# Designing a minibinder against steroid delta-isomerase

The target is steroid delta-isomerase: MTSPDQMVRAVQSYVEAFDKGDPEMVVALFAADATVEDPVGTPPHVGHEAIRAFYTKSMQTGAKLHLDGPVRVAGDTAAFAFHVGFAKPGMQVDVIDLFRFGPDGKVVSMQAFFGPTNMKGF

The starting minibinder is: MTYSVEDVEKYLNRKLSEKEKKIVKIVLKTGEIMKMPEEAILAAAIALLAEGEYDPNAAIDSFVDQAKEKLTEEEWEELKKEVKKQL

Here is the predicted structure of the unmutated complex.
């Protein structure tokens, strides 16, 4: 069972990966067969190769994540609010992510909650 | 409601370039085929514009490849027709 501290550290590593532009730091958080649904309602990215490709392209935009409060943890899930800034000024997305952890402490599913009303400056 | 390029332009309060229209048309067609929620279609289209500014072909290819995993063979052929039309 993944501890609250481990879940918080995983979220912090996720944020730091964007600061460094290092998609391997993101991939390392995920289970081999993990899913990333970003945003919710779109086709998920499944497995390390797809997840690597997605975050590599996301980081090419200059995306940086800024936490908007504490990471909330309960059971096997971390939920956190943040906003995304981009290399292009004025662009922002307000997001809530859910990370669900498996028994080995890896993220087995990620869901990003945002819609058009959360996107500014595009 | 069926989303069009004009609906995206109205939402963003700006005109889209020809490159941007290509991206949006592919995302709108994908959403139609997959019966995605309308809000998710619009969010995905807008997000893909940001990625497409840096590498539009890679952004399109990645999005289409993820959708392919969820499509029947017939749906995939339909999407490929739209991708060809926009190239």
């Amino acid at each position: 069972m993944t501890s609250p501290d481990q879940m918080v550290r995983a979220v912090q590593s996720y944020v730091e990966a964007f600061d460094k532009g290092d998609p391997e730091m993101v991939v390392a958080l995920f289970a081999a067969d993990a899913t990333v649904e970003d945003p919710v309602g779109t086709p998920p990215h499944v497995g390390h190769e797809a997840i690597r490709a997605f975050y590599t392209k996301s980081m090419q935009t200059g995306a940086k994540l800024h936490l908007d409060g504490p990471v909330r943890v309960a059971g096997d899930t971390a939920a956190f609010a943040f906003h995304v800034g981009f290399a292009k000024p004025g662009m922002q997305v307000d997001v809530i992510d859910l990370f669900r952890f498996g028994p080995d402490g890896k993220v087995v599913s990620m869901q990003a909650f945002f819609g058009p009303t959360n996107m500014k400056g595009f | 409601m069926t989303y069009s390029v004009e609906d995206v332009e109205k939402y963003l309060n700006r005109k889209l370039s020809e490159k941007e229209k290509k991206i949006v048309k592919i995302v709108l067609k994908t959403g139609e085929i997959m019966k995605m929620p309308e809000e998710a279609i619009l969010a995905a289209a807008i997000a893909l514009l940001a990625e497409g500014e840096y590498d539009p072909n890679a952004a399109i290819d990645s999005f289409v490849d993820q959708a392919k995993e969820k499509l029947t063979e017939e749906e995939w052929e339909e999407l490929k027709k739209e991708v060809k039309k926009q190239l």

All structures and binding outcomes here are computed predictions, and none has been measured in an experiment.

(1) What does A67->D do, given that A67, on the binder's fourth helix, only grazes target P43? The mutant ranks lower than the starting design, which remains the parent, the best design so far. No reliable pose emerges, perhaps because a charged carboxylate is poorly accommodated beside a nonpolar proline ring.

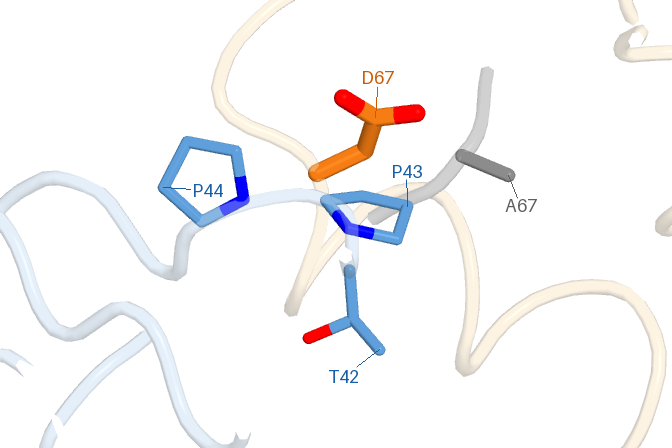
Binder A67->D is overlaid on the parent's pose, with the old side chain gray, the new one orange and target T42, P43 and P44 blue. Dashes in these pictures mark polar contacts in a single prediction; the text goes by what most predictions agree on, which may be fewer bonds.

(2) How does L42->F + A67->Y fare, placing aromatic rings where binder L42, on helix 3, rests on target P116 and A67 brushes target P43? Predicted binding is reduced, and the parent stays. The complex becomes uncertain. Either ring may be too bulky, but their effects cannot be separated.

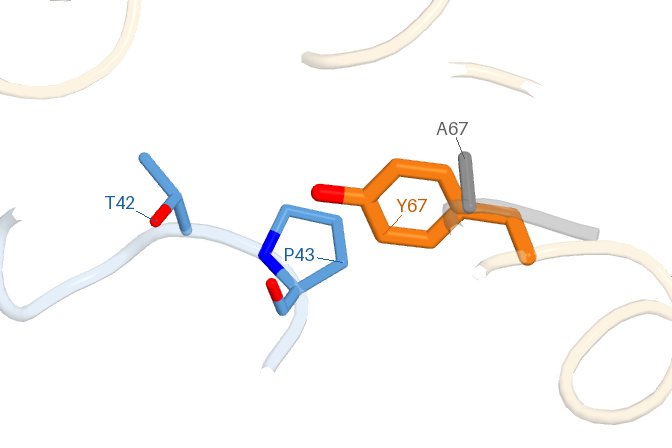
Binder A67->Y is overlaid on the parent's pose beside target T42 and P43.

(3) What follows from A58->G, which removes a helix 4 methyl group lying just within reach of target K57? This mutant ranks higher and becomes the parent. G58 has the same marginal contact with K57, so the contacts do not explain the gain.

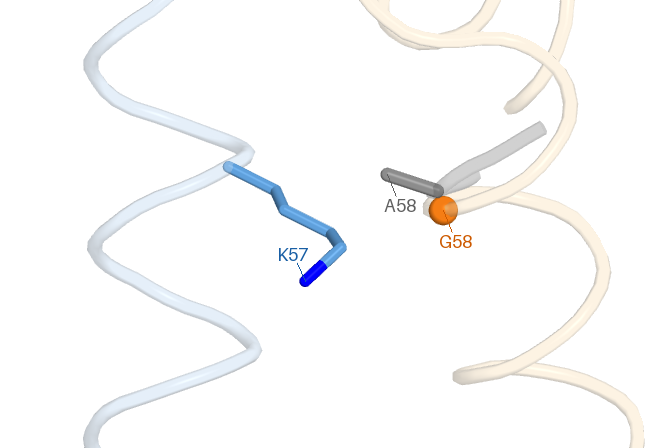
Binder A58->G is shown beside target K57.

(4) What happens with A47->Q + Q66->R, when binder A47, on helix 3, lightly touches target M119 and F122, and Q66, on helix 4, lies against target H45? Predicted binding is improved, and both substitutions are carried forward. Q47 hydrogen-bonds to the side chain and backbone of target D38. R66 lies along target P43, P44 and H45, hydrogen-bonding to H45 and the P43 backbone. Meanwhile, binder A43 loses contact with target F114, and binder E51 with target K57. The longer polar side chains plausibly help by reaching new partners, though neither can be credited alone.

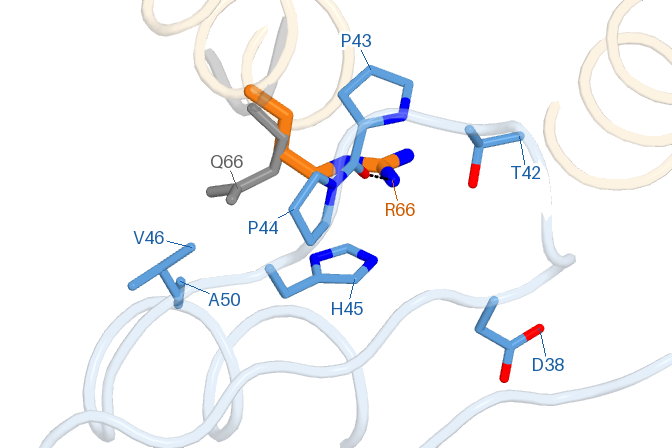
Binder Q66->R is shown with target residues including D38, P43, P44 and H45.

(5) Where does A43->K + E51->R rank, putting positive charges on helix 3 where A43 sits against target G115 and E51 skims target F54, K57 and T61? It ranks far lower than the parent and is dropped. The binder has no dependable placement. Lysine may be hard to bury against the target's loop, and arginine may repel K57.

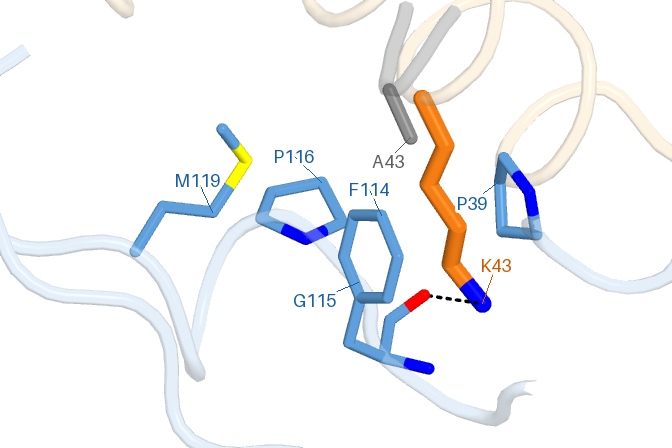
Binder A43->K is shown with target P39, F114, G115, P116 and M119.

(6) Does the shape of a nonpolar side chain matter in L12->F + L42->I, where L12, on binder helix 1, meets target F122 and L42 meets target P116? Predicted binding is reduced, so both leucines stay. The new residues keep the same partners, but binder Y11 loses its hydrogen bonds to the backbone of target P116 and T117. Altered packing may nudge this neighboring tyrosine out of position.

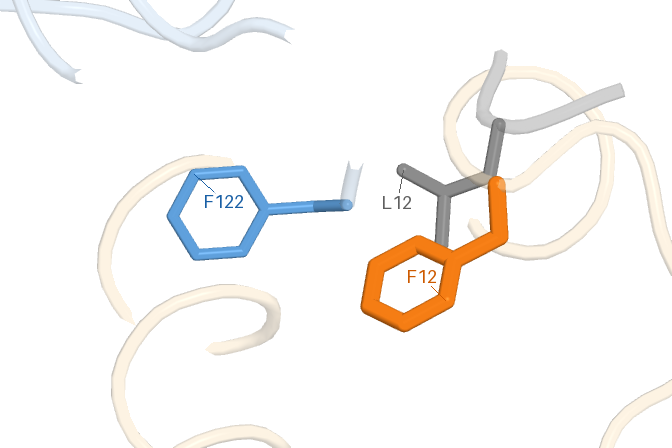
Binder L12->F is shown beside target F122.

(7) What about Y11->A + F63->A? Binder Y11 rests on target P116 and makes those backbone hydrogen bonds, while F63, on helix 4, has no consistent target partner. The mutant ranks far lower and is set aside, with no reliable pose. Alanine cannot replace the tyrosine's ring or hydroxyl, but losing F63 might also disturb the binder's own fold, so the cause remains open.

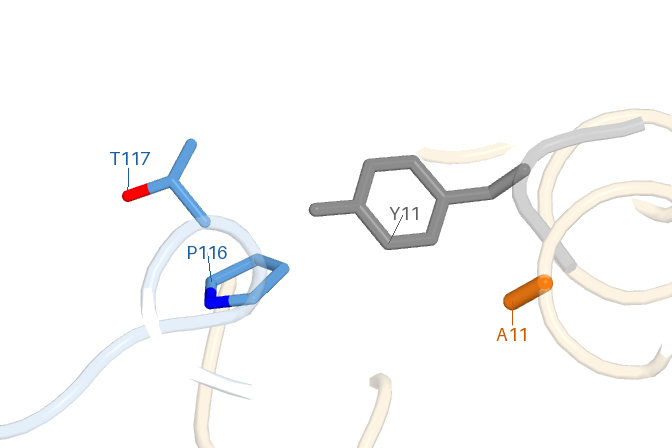
Binder Y11->A is overlaid on the parent's pose near target P116 and T117.

(8) What is the effect of I46->V + A67->M, which shortens a helix 3 residue nestled against target M119 and F122 and lengthens the one grazing target P43? Predicted binding is greatly reduced, and the parent stands. The binder's placement is uncertain. Valine may leave a gap, methionine may crowd the proline, or both.

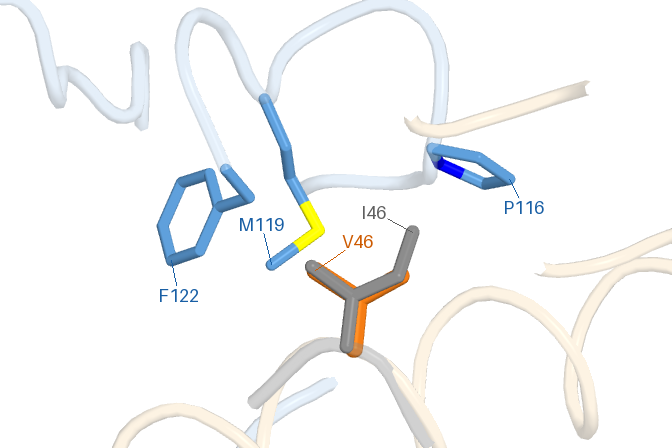
Binder I46->V is overlaid on the parent's pose with target P116, M119 and F122.

(9) How does R14->Q + A43->I compare with the parent, whose loop residue R14 hydrogen-bonds to the backbone of target F122 and whose A43 touches target G115? It ranks lower and is not kept. I43 reaches target P39, F114, G115, P116 and M119, and binder M36 and F63 gain contact with target P43. However, Q14 has no steady partner, and the binder loses the Y11 hydrogen bond to target T117, the L12 contact with target F122 and the Q47 hydrogen bond to the target's D38 side chain. These losses apparently outweigh the extra packing.

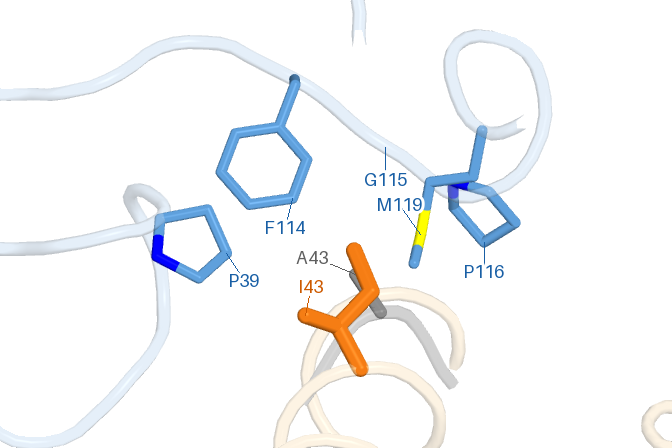
Binder A43->I is shown among target P39, F114, G115, P116 and M119.

(10) What does the charge reversal E39->K do at a helix 3 position that leans on target P116? The mutant ranks far lower, so E39 stays. No trustworthy pose is found. The position may prefer negative charge, although contact with an uncharged proline does not explain why.

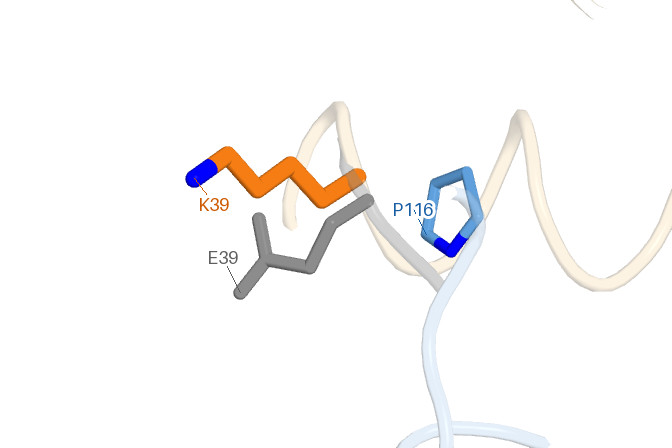
Binder E39->K is overlaid on the parent's pose beside target P116.

(11) What comes of I46->Q + G58->K, where binder I46 lies against target M119 and F122 and G58 scarcely reaches target K57? Predicted binding is sharply reduced, and neither substitution is kept. The model cannot place the binder with confidence. A polar amide may suit the nonpolar patch poorly, and the new lysine may repel K57.

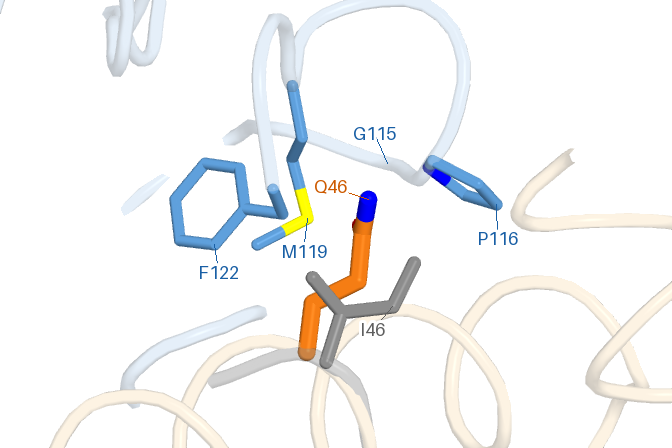
Binder I46->Q is overlaid on the parent's pose with target G115, P116, M119 and F122.

(12) And A67->F alone, which puts a nonpolar ring where the binder's alanine brushes target P43? It ranks far lower, leaving the parent in place. Again there is no reliable pose, as in the mutants carrying aspartate, tyrosine or methionine here. Only aspartate and phenylalanine are tested alone, but their very different chemistry suggests that the shared problem is lack of room.

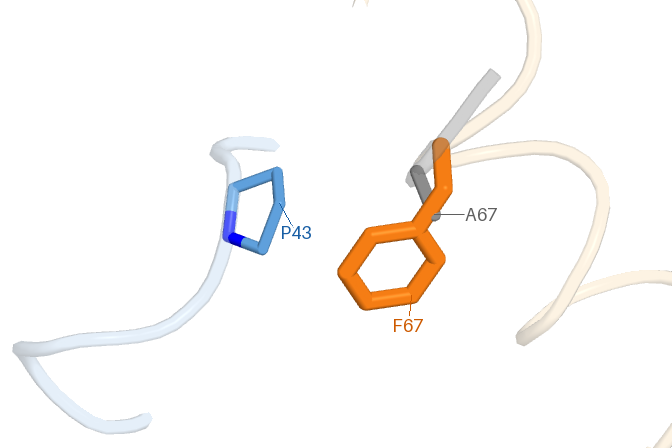
Binder A67->F is shown beside target P43.

(13) How does E39->D fare, shortening the binder's acidic side chain against target P116? Predicted binding is improved, and this mutant becomes the parent. D39 still rests on P116, so no new contact accounts for the gain. Taken with the lysine result, this suggests that a short acidic residue suits the position, possibly by stabilizing the start of helix 3.

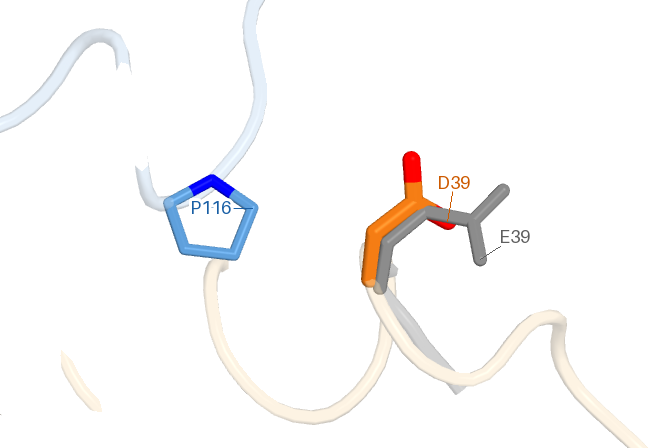
Binder E39->D is shown beside target P116.

(14) What happens when I46->T alone alters the binder's contact with target M119 and F122? The mutant ranks far lower, and isoleucine is retained. T46 still touches both residues, but being smaller and more polar, it probably covers them less effectively. That reading also fits the paired mutants containing valine or glutamine here.

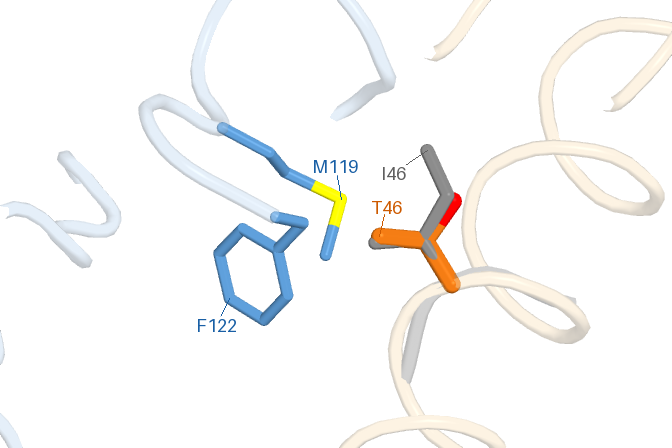
Binder I46->T is shown with target M119 and F122.

(15) What does A40->L + E53->P do to helix 3, where A40 sits against target G41 and E53 forms a salt bridge with target K88? Predicted binding is greatly reduced, and the pair is discarded. The binder adopts a different pose, with L40 against target F114 and F122 and P53 lacking a steady partner. Leucine may not fit beside G41, while proline removes the charge and may distort the helix.

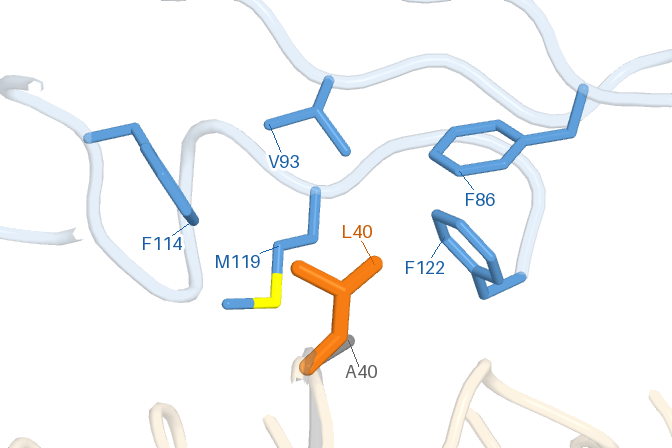
Binder A40->L is shown with the parent overlaid on the mutant's pose, near target F86, V93, F114, M119 and F122.

(16) Where does D61->E + R66->A rank? On helix 4, D61 has no consistent target contact, while R66 lies along target P43, P44 and H45 and hydrogen-bonds to P43 and H45. The mutant ranks higher, and both substitutions are kept. E61 likewise has no steady partner, and A66 touches P43 and H45 without hydrogen bonds. Binder M36 and F63 now meet target P43, and binder E51 regains target K57, while Q47 loses its bond to the backbone of target D38. The small alanine may let the surfaces settle closer, though E61 could also contribute.

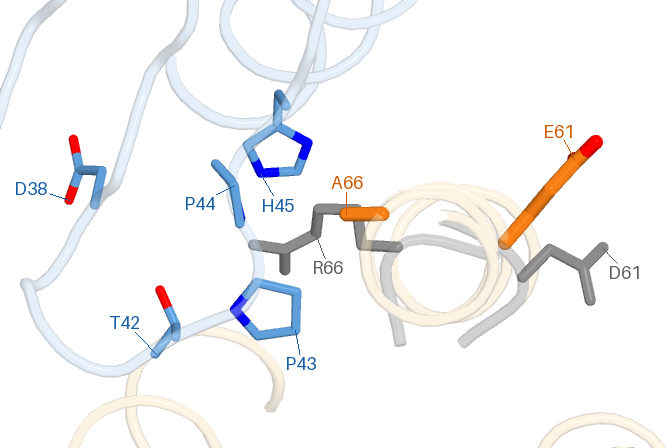
Binder D61->E + R66->A is shown with target D38, T42, P43, P44 and H45.

This last mutant is the best design overall and ranks far higher than the start, from which it differs by E39->D + A47->Q + A58->G + D61->E + Q66->A.

Its sequence is: MTYSVEDVEKYLNRKLSEKEKKIVKIVLKTGEIMKMPEDAILAAAIQLLAEGEYDPNGAIESFVDAAKEKLTEEEWEELKKEVKKQL

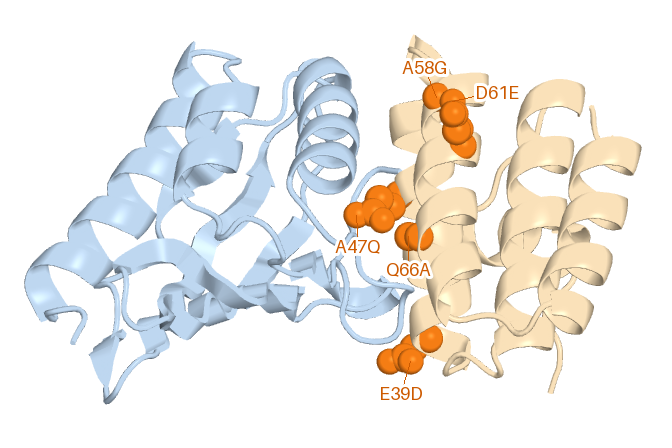
The whole final complex shows the target in pale blue, the binder in pale orange and the side chains that differ from the start as orange spheres.

What, then, does this target want from a binder? The predictions favor nonpolar cover for target P116, M119 and F122, supplied by binder Y11, L12, L42, I46 and A50, with the clearest evidence for isoleucine at 46. Hydrogen bonds accompany this packing, from binder Y11 and R14 to the target backbone at P116 and F122, and from binder Q47 to target D38. At binder position 39, a short acidic side chain is favored.

Where the target's loops come close, the predictions favor small residues: binder A40 against target G41, A43 against G115 and P116, and A66 and A67 against P43, which binder M34, M36 and F63 also touch. Glycine is preferred to alanine at binder position 58, for reasons that remain unclear.

The predictions argue against enlarging binder residue 67, placing lysine at 39, or making 46 smaller and more polar. Less certainly, since the evidence comes from paired substitutions, they also disfavor bulk at 40 and 43, proline at 53, and loss of the aromatic rings at 11 and 63.